# Nanobody mutants against a glutaredoxin

An arginine stands out in this site on the Enterobacteriaceae glutaredoxin, amid a cluster of phenylalanines, an aliphatic patch and several acidic residues. All structures and mutational effects described here came from computation, and none was measured in an experiment.

Target sequence: MSINSDGKPLLTGKRSPAIEEWLRKVNGYANKLLLPRFAKSAFDEFSTPAARKYFVDKKEASAGNFADLLAHSDGLIKNISDDLRALDKLIVKPNAVNGELSEDDIQLFPLLRNLTLVAGINWPSRVADYRDNMAKQTQINLLSSMAI

Starting nanobody: EVQLVESGGRLVRTGGSLRLSCAASGYTSGTEIMGWFRQAPGKEREVVAAIFGGNILKWYADSVKGRFTISRDNAKNTVYLQMNSLKPEDTAVYYCARFRFFGQLWYDELEYDYWGQGTQVTVSS

Predicted structure:
């Protein structure tokens, strides 16, 4: 493992075609789960009703009505739970999806973090371990306390 | 409110070096994902480098790999961009920005919610 000048690991790992395909598939539908939940969240960039309305208006134009998306989440929650089981088989190490830190980790972890905002997902054990290790390693908080 | 202030931009000769600083204040934890962007005259603003959390994960655009280094000093709430072997093509206004909590694409400027005012870097031949 390479270490940068401050003693931290460098991105020396290779990207994986299997991880890239997984990301492409999940990114094809994840925003239908995430955007309506972002709009209801307590993020500081939504400190005013105007900021929240702007986000909703802009994103509904492409993603669809947020109330409808929330009301019809069950199918997509099943889909992401199944896709996480597929991801579970692909994880090489709990602190690096492909064995060494790579660009796949900096795409995968933010997506998994955002998915903690979705209540009802069945998280397989290796994926949960990876998610939790990356949160600890990066010191970036998960969103589970706001899950709906 | 998060405030970001860049400093350190100036005129340098080709081959020179320069360090930019981005001082953060307000609601920062020192573990945010932060990016450096640049905008040359008449061009779109583009991501140059990003740092993910406490110096663990760093990303660089191909045009600056091996020449630029992003780093963070959490005690000072400051992110740095060390720029070596500067070229005239590096001439731009450089901005630091905070990646939004729910962002996914660190290379997309629309995923950043707070921006500094920018600092001018000019590289002469």
């Amino acid at each position: 493992m390479s270490i940068n000048s401050d003693g931290k690991p460098l991105l020396t790992g290779k990207r994986s075609p299997a991880i890239e395909e997984w990301l492409r598939k999940v990114n094809g539908y994840a925003n239908k789960l995430l955007l309506p939940r972002f709009a209801k969240s307590a993020f500081d960039e939504f400190s005013t009703p105007a900021a929240r309305k702007y986000f909703v208006d802009k994103k509904e134009a492409s993603a669809g009505n947020f109330a409808d998306l929330l009301a019809h989440s069950d199918g997509l929650i099943k889909n992401i739970s199944d896709d996480l089981r597929a991801l579970d088989k692909l994880i090489v190490k709990p602190n690096a999806v492909n064995g060494e830190l790579s660009e796949d980790d900096i795409q995968l972890f933010p997506l998994l973090r955002n998915l903690t905002l979705v209540a009802g997902i069945n998280w397989p054990s290796r994926v949960a371990d990876y998610r939790d290790n990356m949160a600890k390693q990066t010191q970036i908080n998960l969103l589970s306390s706001m899950a709906i | 409110e998060v405030q970001l202030v860049e400093s350190g931009g100036r005129l340098v000769r080709t081959g020179g070096s320069l360090r930019l600083s981005c001082a953060a204040s307000g609601y920062t934890s020192g573990t945010e994902i932060m990016g450096w962007f640049r905008q040359a005259p008449g061009k779109e603003r583009e991501v140059v480098a990003a740092i993910f959390g406490g110096n663990i994960l760093k990303w660089y655009a191909d045009s600056v790999k091996g020449r630029f280094t992003i780093s963070r000093d959490n005690a000072k709430n400051t992110v740095y961009l060390q720029m070596n072997s500067l070229k005239p093509e590096d001439t731009a206004v450089y901005y630091c920005a905070r990646f939004r909590f729910f962002g996914q694409l660190w290379y997309d400027e629309l995923e950043y919610d707070y921006w500094g005012q920018g600092t001018q870097v000019t590289v002469s031949s």

Residues are numbered sequentially along each chain, without an antibody scheme. At the start, binder F102 in CDR3 lay against target F38, F43, E45, F46 and F55, while its neighbour F101 made a backbone hydrogen bond to the target's arginine, R113. Binder F52 and W59 in CDR2 joined W106 in CDR3 around target I106. Each mutant was compared with the parent sequence, meaning the best design up to that point.

## 1. Positions 54, 100 and 102

With G to D at position 54, R to K at position 100 and F to Y at position 102, the mutant ranked about level with the parent sequence and was not kept. Y102 retained the phenylalanine's packing, suggesting room for a hydroxyl, but lost the backbone hydrogen bond to target N114. D54 gained a main-chain hydrogen bond with target T138, and K100, like the arginine, only grazed target E45.

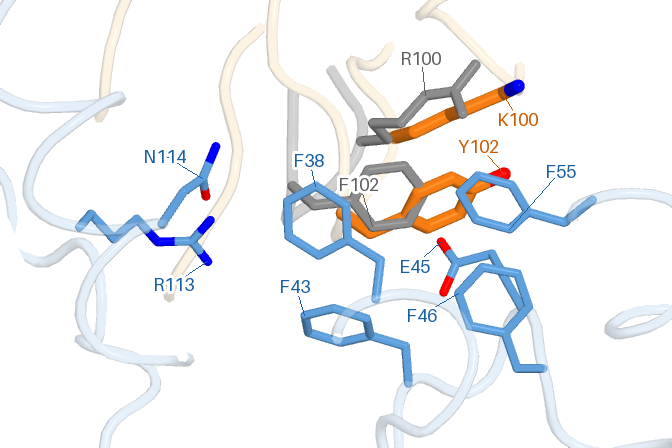
F to Y at position 102 and R to K at position 100, with old side chains gray, new ones orange and target residues, including F38, E45 and F55, blue. In every panel, a dashed line is a polar contact in that particular model; a bond that most other predictions lack is treated as absent in the text.

## 2. Positions 102 and 106

F to V at position 102 and W to L at position 106 were together predicted to weaken binding and were dropped. The original rings had met the target's phenylalanine cluster and its I106 and Q107, respectively. Smaller aliphatic groups may cover these surfaces poorly, but the mutant could not be placed reliably.

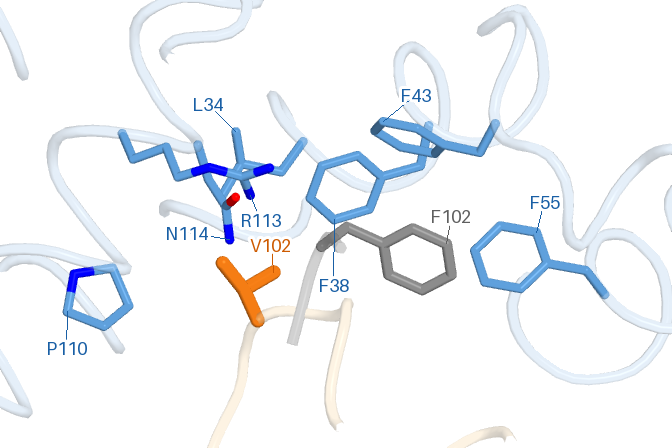
F to V at position 102, laid onto the earlier pose, near target F38, F43 and F55.

## 3. Positions 53 and 101

The mutant carrying G to Y at position 53 and F to R at position 101 ranked lower and was set aside. In the parent sequence, G53 brushed target T138 and I140, and F101 rested on target F43. Crowding by tyrosine or repulsion from target R113 was plausible, though there was no trustworthy pose to check either.

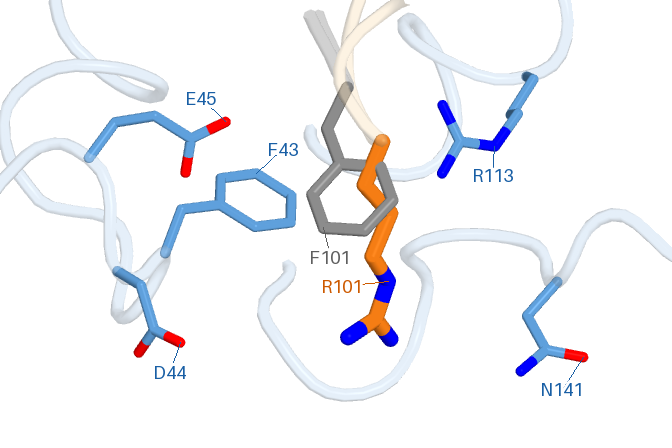
F to R at position 101, beside target F43, E45 and R113.

## 4. Position 54

On its own, G to D at position 54 left predicted binding essentially unchanged, so the parent sequence stayed. Where glycine had skimmed target T138, aspartate formed a main-chain hydrogen bond with it, and also touched and hydrogen-bonded to target Q139. These polar contacts may only have repaid the cost of displacing water.

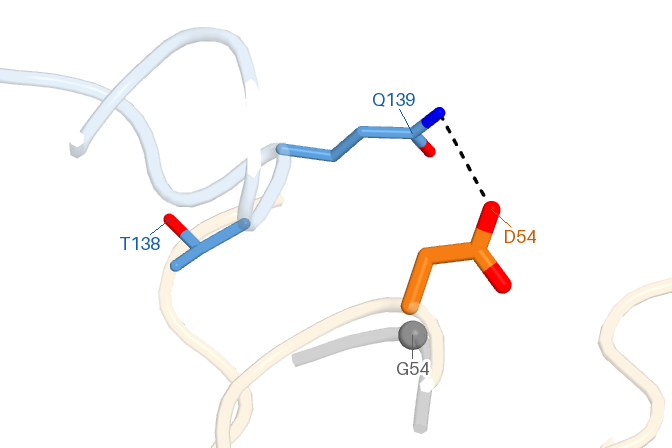
G to D at position 54, with target T138 and Q139.

## 5. Positions 56, 106 and 110

After I to V at position 56, W to F at position 106 and L to D at position 110, the modelled interface improved, and this mutant became the parent sequence. V56 still met target Q137, and F106 kept target I106 while giving up Q107. Position 110 had no stable target contact before or after. Binder Y27 gained packing on target D44, and binder F102 lost it on target E45. These exchanges did not clearly explain the gain.

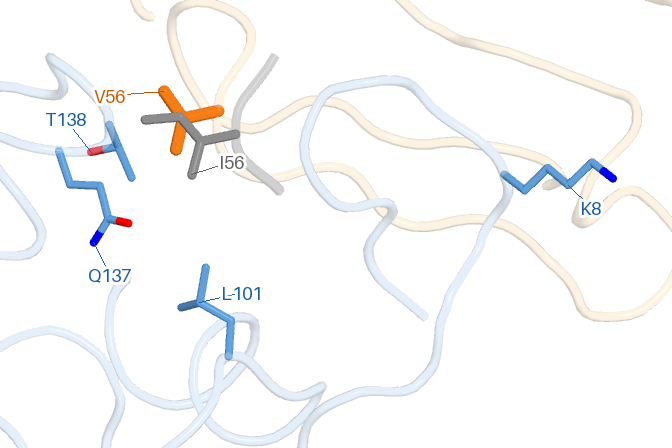
I to V at position 56, near target L101, Q137 and T138.

## 6. Positions 52, 59 and 98

F to Q at position 52, W to E at position 59 and R to K at position 98 were expected to hurt badly and were discarded. F52 and W59 had both covered target I106, and R98 had formed a salt bridge with target E45. No dependable pose emerged. Polar groups probably suited the isoleucine poorly, and E59 may have been repelled by target E103, but the effects could not be separated.

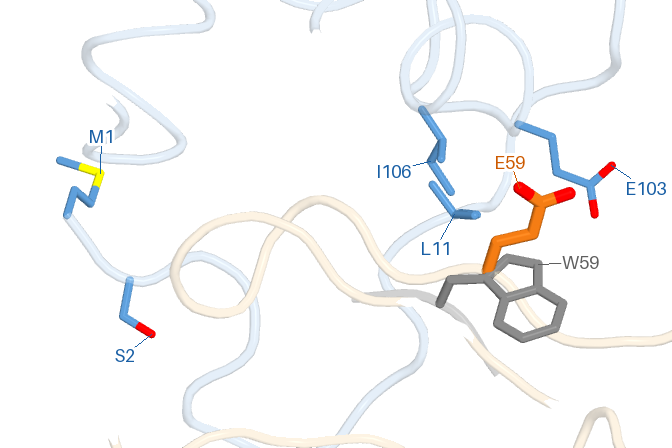
W to E at position 59, near target L11, E103 and I106.

## 7. Positions 27, 100 and 107

Combining Y to G at position 27, R to A at position 100 and Y to H at position 107 made little difference to the ranking, and none was retained. G27 in CDR1 gave up most contact with target D44, A100 lost a marginal touch on target E45, and H107 grazed target E103 instead of Q107. The pose shifted: binder F102 lost target F43 and N114, while binder T28 reached target D44 and binder F101 reached target F38, perhaps in compensation.

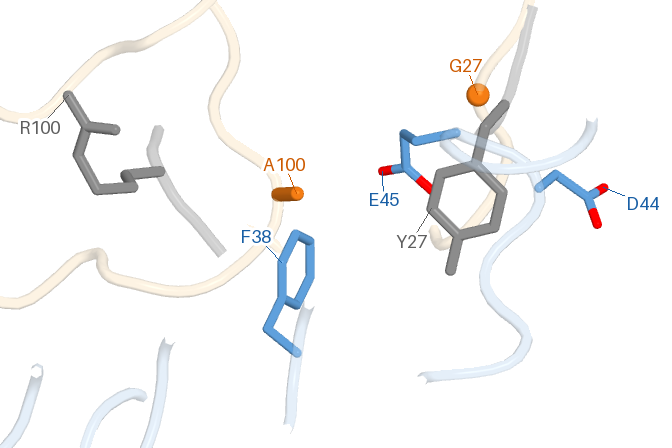
Y to G at position 27 and R to A at position 100, with the old binder laid onto the new pose, near target F38, D44 and E45.

## 8. Positions 31, 33 and 103

T to D at position 31, I to V at position 33 and G to N at position 103 were expected neither to help nor to hurt overall, and the parent sequence stood. In a shifted pose, D31 exchanged target Q139 for packing on I140 and a salt bridge with R113. However, V33 lost target I140, N103 lost the backbone bond to target N114, and binder F102 left target F38 and F43 for P110. Such losses may have offset the new charge pair.

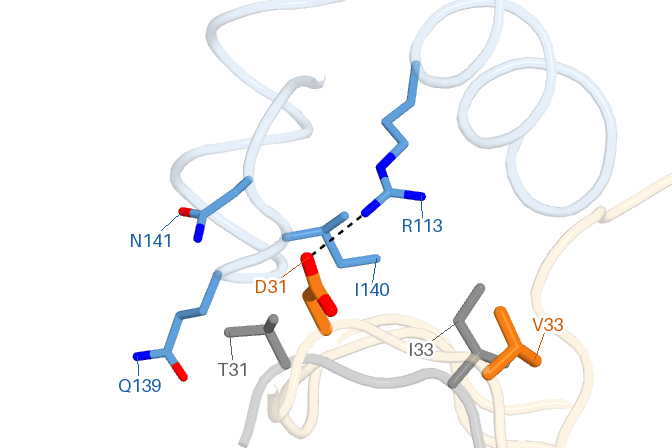
T to D at position 31 and I to V at position 33, beside target R113, Q139 and I140.

## 9. Positions 99 and 105

F to G at position 99 with L to F at position 105 was predicted to strengthen binding, and both mutations entered the parent sequence. F105 lay against target N27, whereas leucine had lacked a steady partner. Position 99 had none in either form. Binder F52 added target P110 and I140, and binder L57 traded target L101 for M134, although binder Q104 lost a hydrogen bond to target N31. The broader ring, a more flexible CDR3 or both may have helped the loops settle.

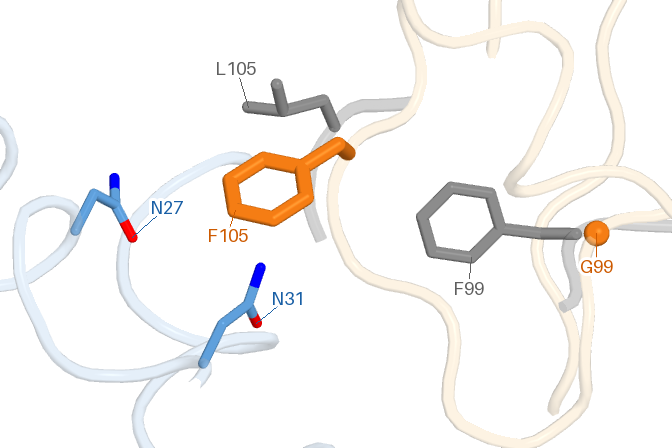
L to F at position 105 and F to G at position 99, with target N27 and N31.

## 10. Positions 52 and 102

With F to D at position 52 and F to G at position 102, the mutant ranked far lower and was rejected. F52 had covered target I106, F109, P110 and I140, while F102 had occupied the target's aromatic cluster. The mutant's placement was uncertain, but stripping rings from two hydrophobic patches at once was a likely cause.

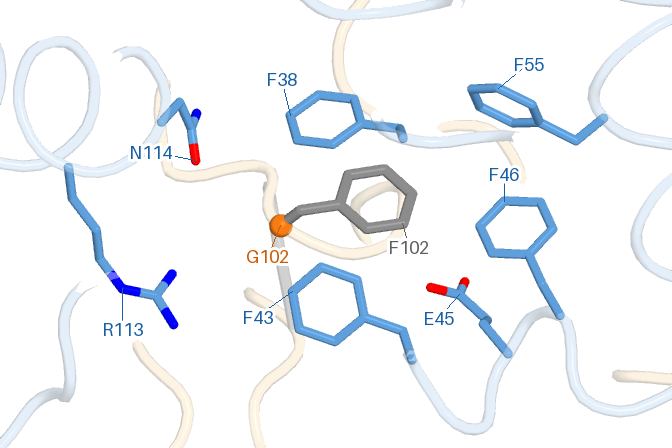
F to G at position 102, among target F38, F43, F46 and F55.

## 11. Positions 100 and 110

Following R to H at position 100 and D to S at position 110, the modelled interface deteriorated, so neither was kept. H100 leaned on target F55, where arginine had only grazed target E45. S110 lost the aspartate's salt bridge to target K58, which binder D113 took over. As the pose moved, binder F101 lost its backbone bond to target R113, and binder F102 lost target F43 and F46. That disruption may have outweighed the new contacts.

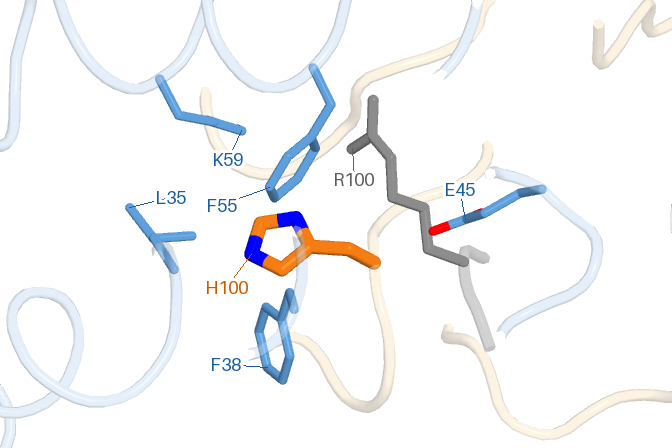
R to H at position 100, near target F38, E45 and F55.

## 12. Position 101

The single mutation F to A at position 101 was predicted to strengthen binding greatly and was carried into the parent sequence. Alanine preserved the contact with target F43 and the backbone hydrogen bond to target R113, shedding only the packing against that arginine. The ring had possibly crowded R113, a reminder that a contact need not be favorable.

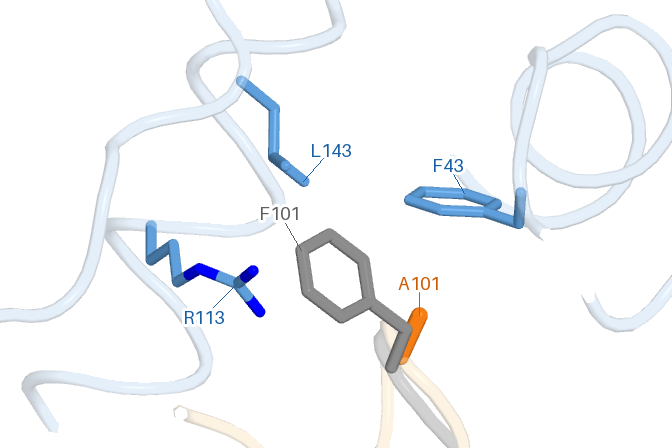
F to A at position 101, with target F43, R113 and L143.

## 13. Positions 52, 57 and 105

F to M at position 52, L to V at position 57 and F to N at position 105 gave a mutant that ranked far lower and was abandoned. In the altered pose, M52 kept target F109, P110 and I140 but lost I106 and R113. V57 held only target I106, whereas leucine had also reached D105, F109, M134 and T138. N105 let go of target N27. Thinner packing across these positions probably accounted for the drop.

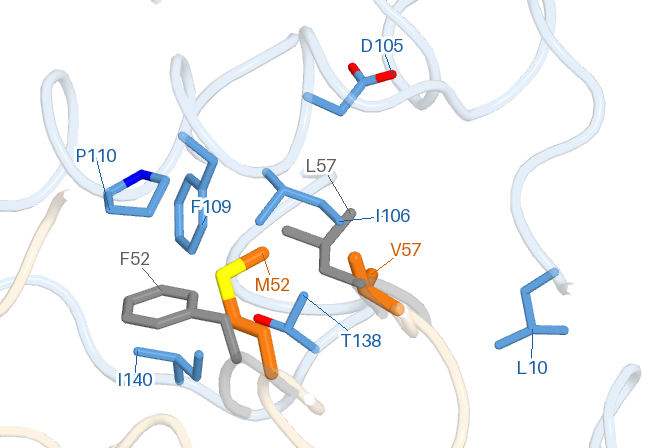
F to M at position 52 and L to V at position 57, near target I106, F109, P110 and I140.

## 14. Position 106

F to R at position 106 was expected to hurt severely, and phenylalanine stayed. The ring had rested on target I106, but arginine merely brushed target N27. The binder shifted, and although its F105 moved onto target I106, its F52 lost that contact. A charged, flexible side chain appeared to be a poor cover for this nonpolar surface.

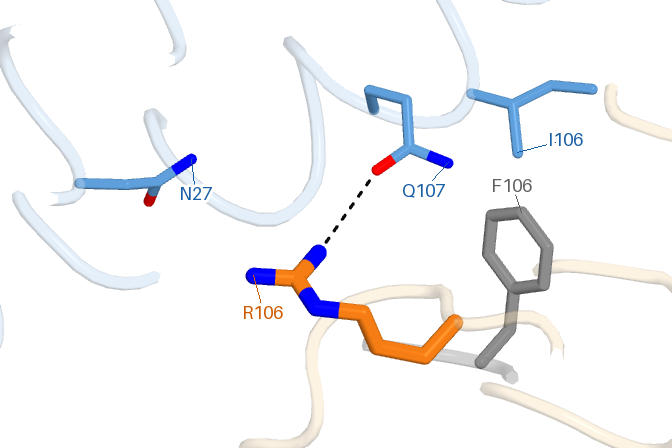
F to R at position 106, with target N27, I106 and Q107.

## 15. Positions 56 and 113

V to A at position 56 plus D to G at position 113 was predicted to weaken binding and was not adopted. A56 still touched target Q137, and G113 removed a negative charge close to target E45, which would ordinarily be welcome. Yet the pose changed, and binder L57 lost target D105, F109 and M134. That packing may have mattered more than the relieved repulsion.

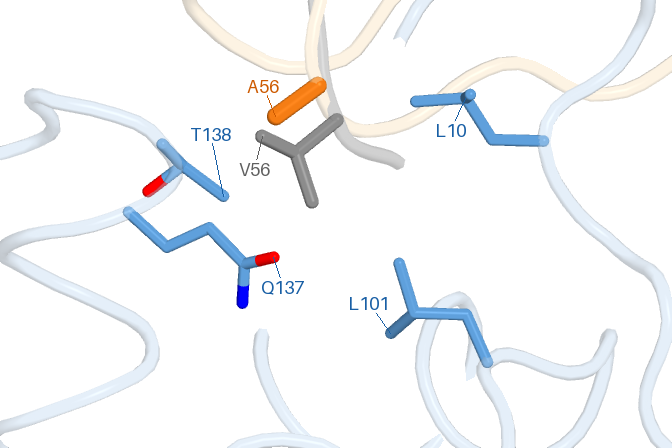
V to A at position 56, near target L101, Q137 and T138.

## 16. Positions 100 and 104

With R to G at position 100 and Q to Y at position 104, the modelled interface deteriorated sharply, leaving the parent sequence in place. In this parent, R100 had packed against target E45 and formed a salt bridge, which glycine could not supply. Y104 kept the glutamine's contacts with target N27, P110 and L111 and added L34, but lost the hydrogen bond to N114. Binder F102 also slipped from target E45 and F55. Either mutation could have been responsible.

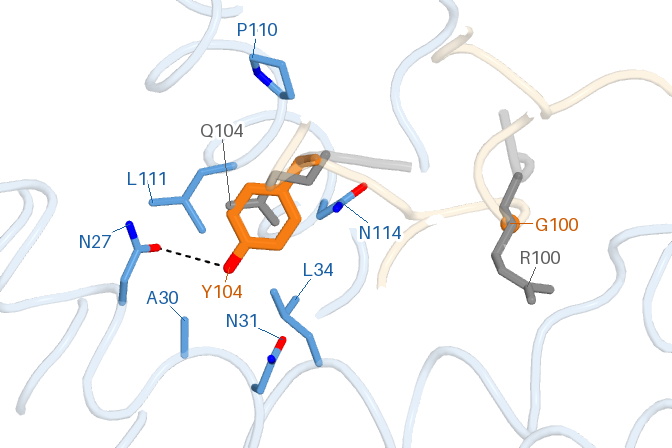
Q to Y at position 104 and R to G at position 100, with target N27, L34, P110, L111 and N114.

## 17. Position 110

Tested alone, D to S at position 110 ranked about the same as the parent sequence and was not taken up. Neither residue held a steady target contact. Elsewhere, binder E32 replaced binder T31 on target I140 and formed a salt bridge with target R113. The result hinted that histidine had caused the decline in mutant 11, although D110 had a salt bridge to lose there.

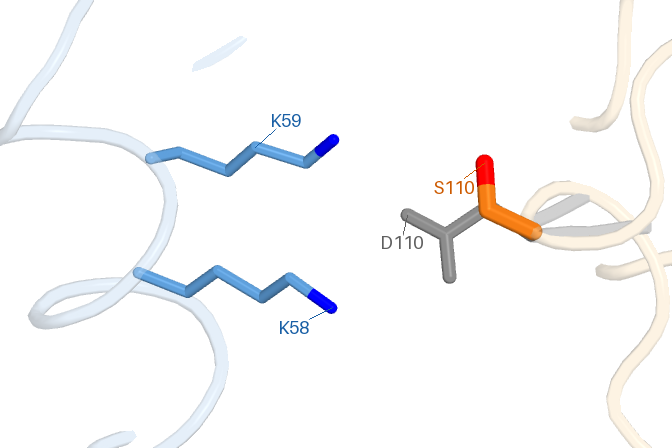
D to S at position 110, with target K58 and K59.

## The resulting design

Mutant 12 was the best overall and ranked far higher than the start. It carried I to V at position 56, F to G at position 99, F to A at position 101, L to F at position 105, W to F at position 106 and L to D at position 110. Its interface was predicted with confidence.

Final nanobody: EVQLVESGGRLVRTGGSLRLSCAASGYTSGTEIMGWFRQAPGKEREVVAAIFGGNVLKWYADSVKGRFTISRDNAKNTVYLQMNSLKPEDTAVYYCARGRAFGQFFYDEDEYDYWGQGTQVTVSS

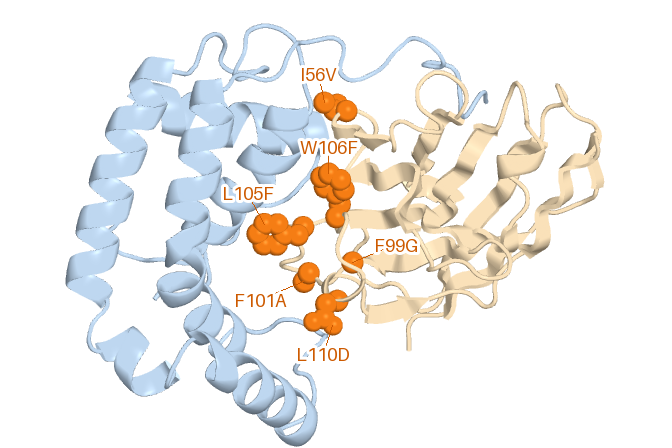
The whole final complex, with the target pale blue, the binder pale orange and side chains that differ from the start as orange spheres.

## What this target wants

The predictions favored hydrophobic cover on two patches. The target's F38, F43, F46 and F55 suited an aromatic ring at binder position 102, with tyrosine tolerated in one combination. The surface around target I106 suited binder F52, L57, W59 and F106. The clearest single-position evidence favored alanine over phenylalanine at binder position 101, with the backbone bond to target R113 intact, and phenylalanine over arginine at position 106.

Around these anchors, the favored design paired binder R100 with target E45, hydrogen-bonded binder Q104 to target N27 and N114, and laid binder F105 on target N27. Support for these came only from combined mutations, and R100 had been replaceable in mutants 1 and 7, when it scarcely reached the target.

The predictions argued against a positive charge at binder position 106 and, from combined mutations, against small or polar replacements at positions 52, 57, 59 and 102. Extra polar contacts from positions 31 and 54 brought no evident net gain, and no mutant seen to shift the pose ranked higher. They favored keeping both hydrophobic patches covered, with a small side chain at position 101 beside the target's arginine.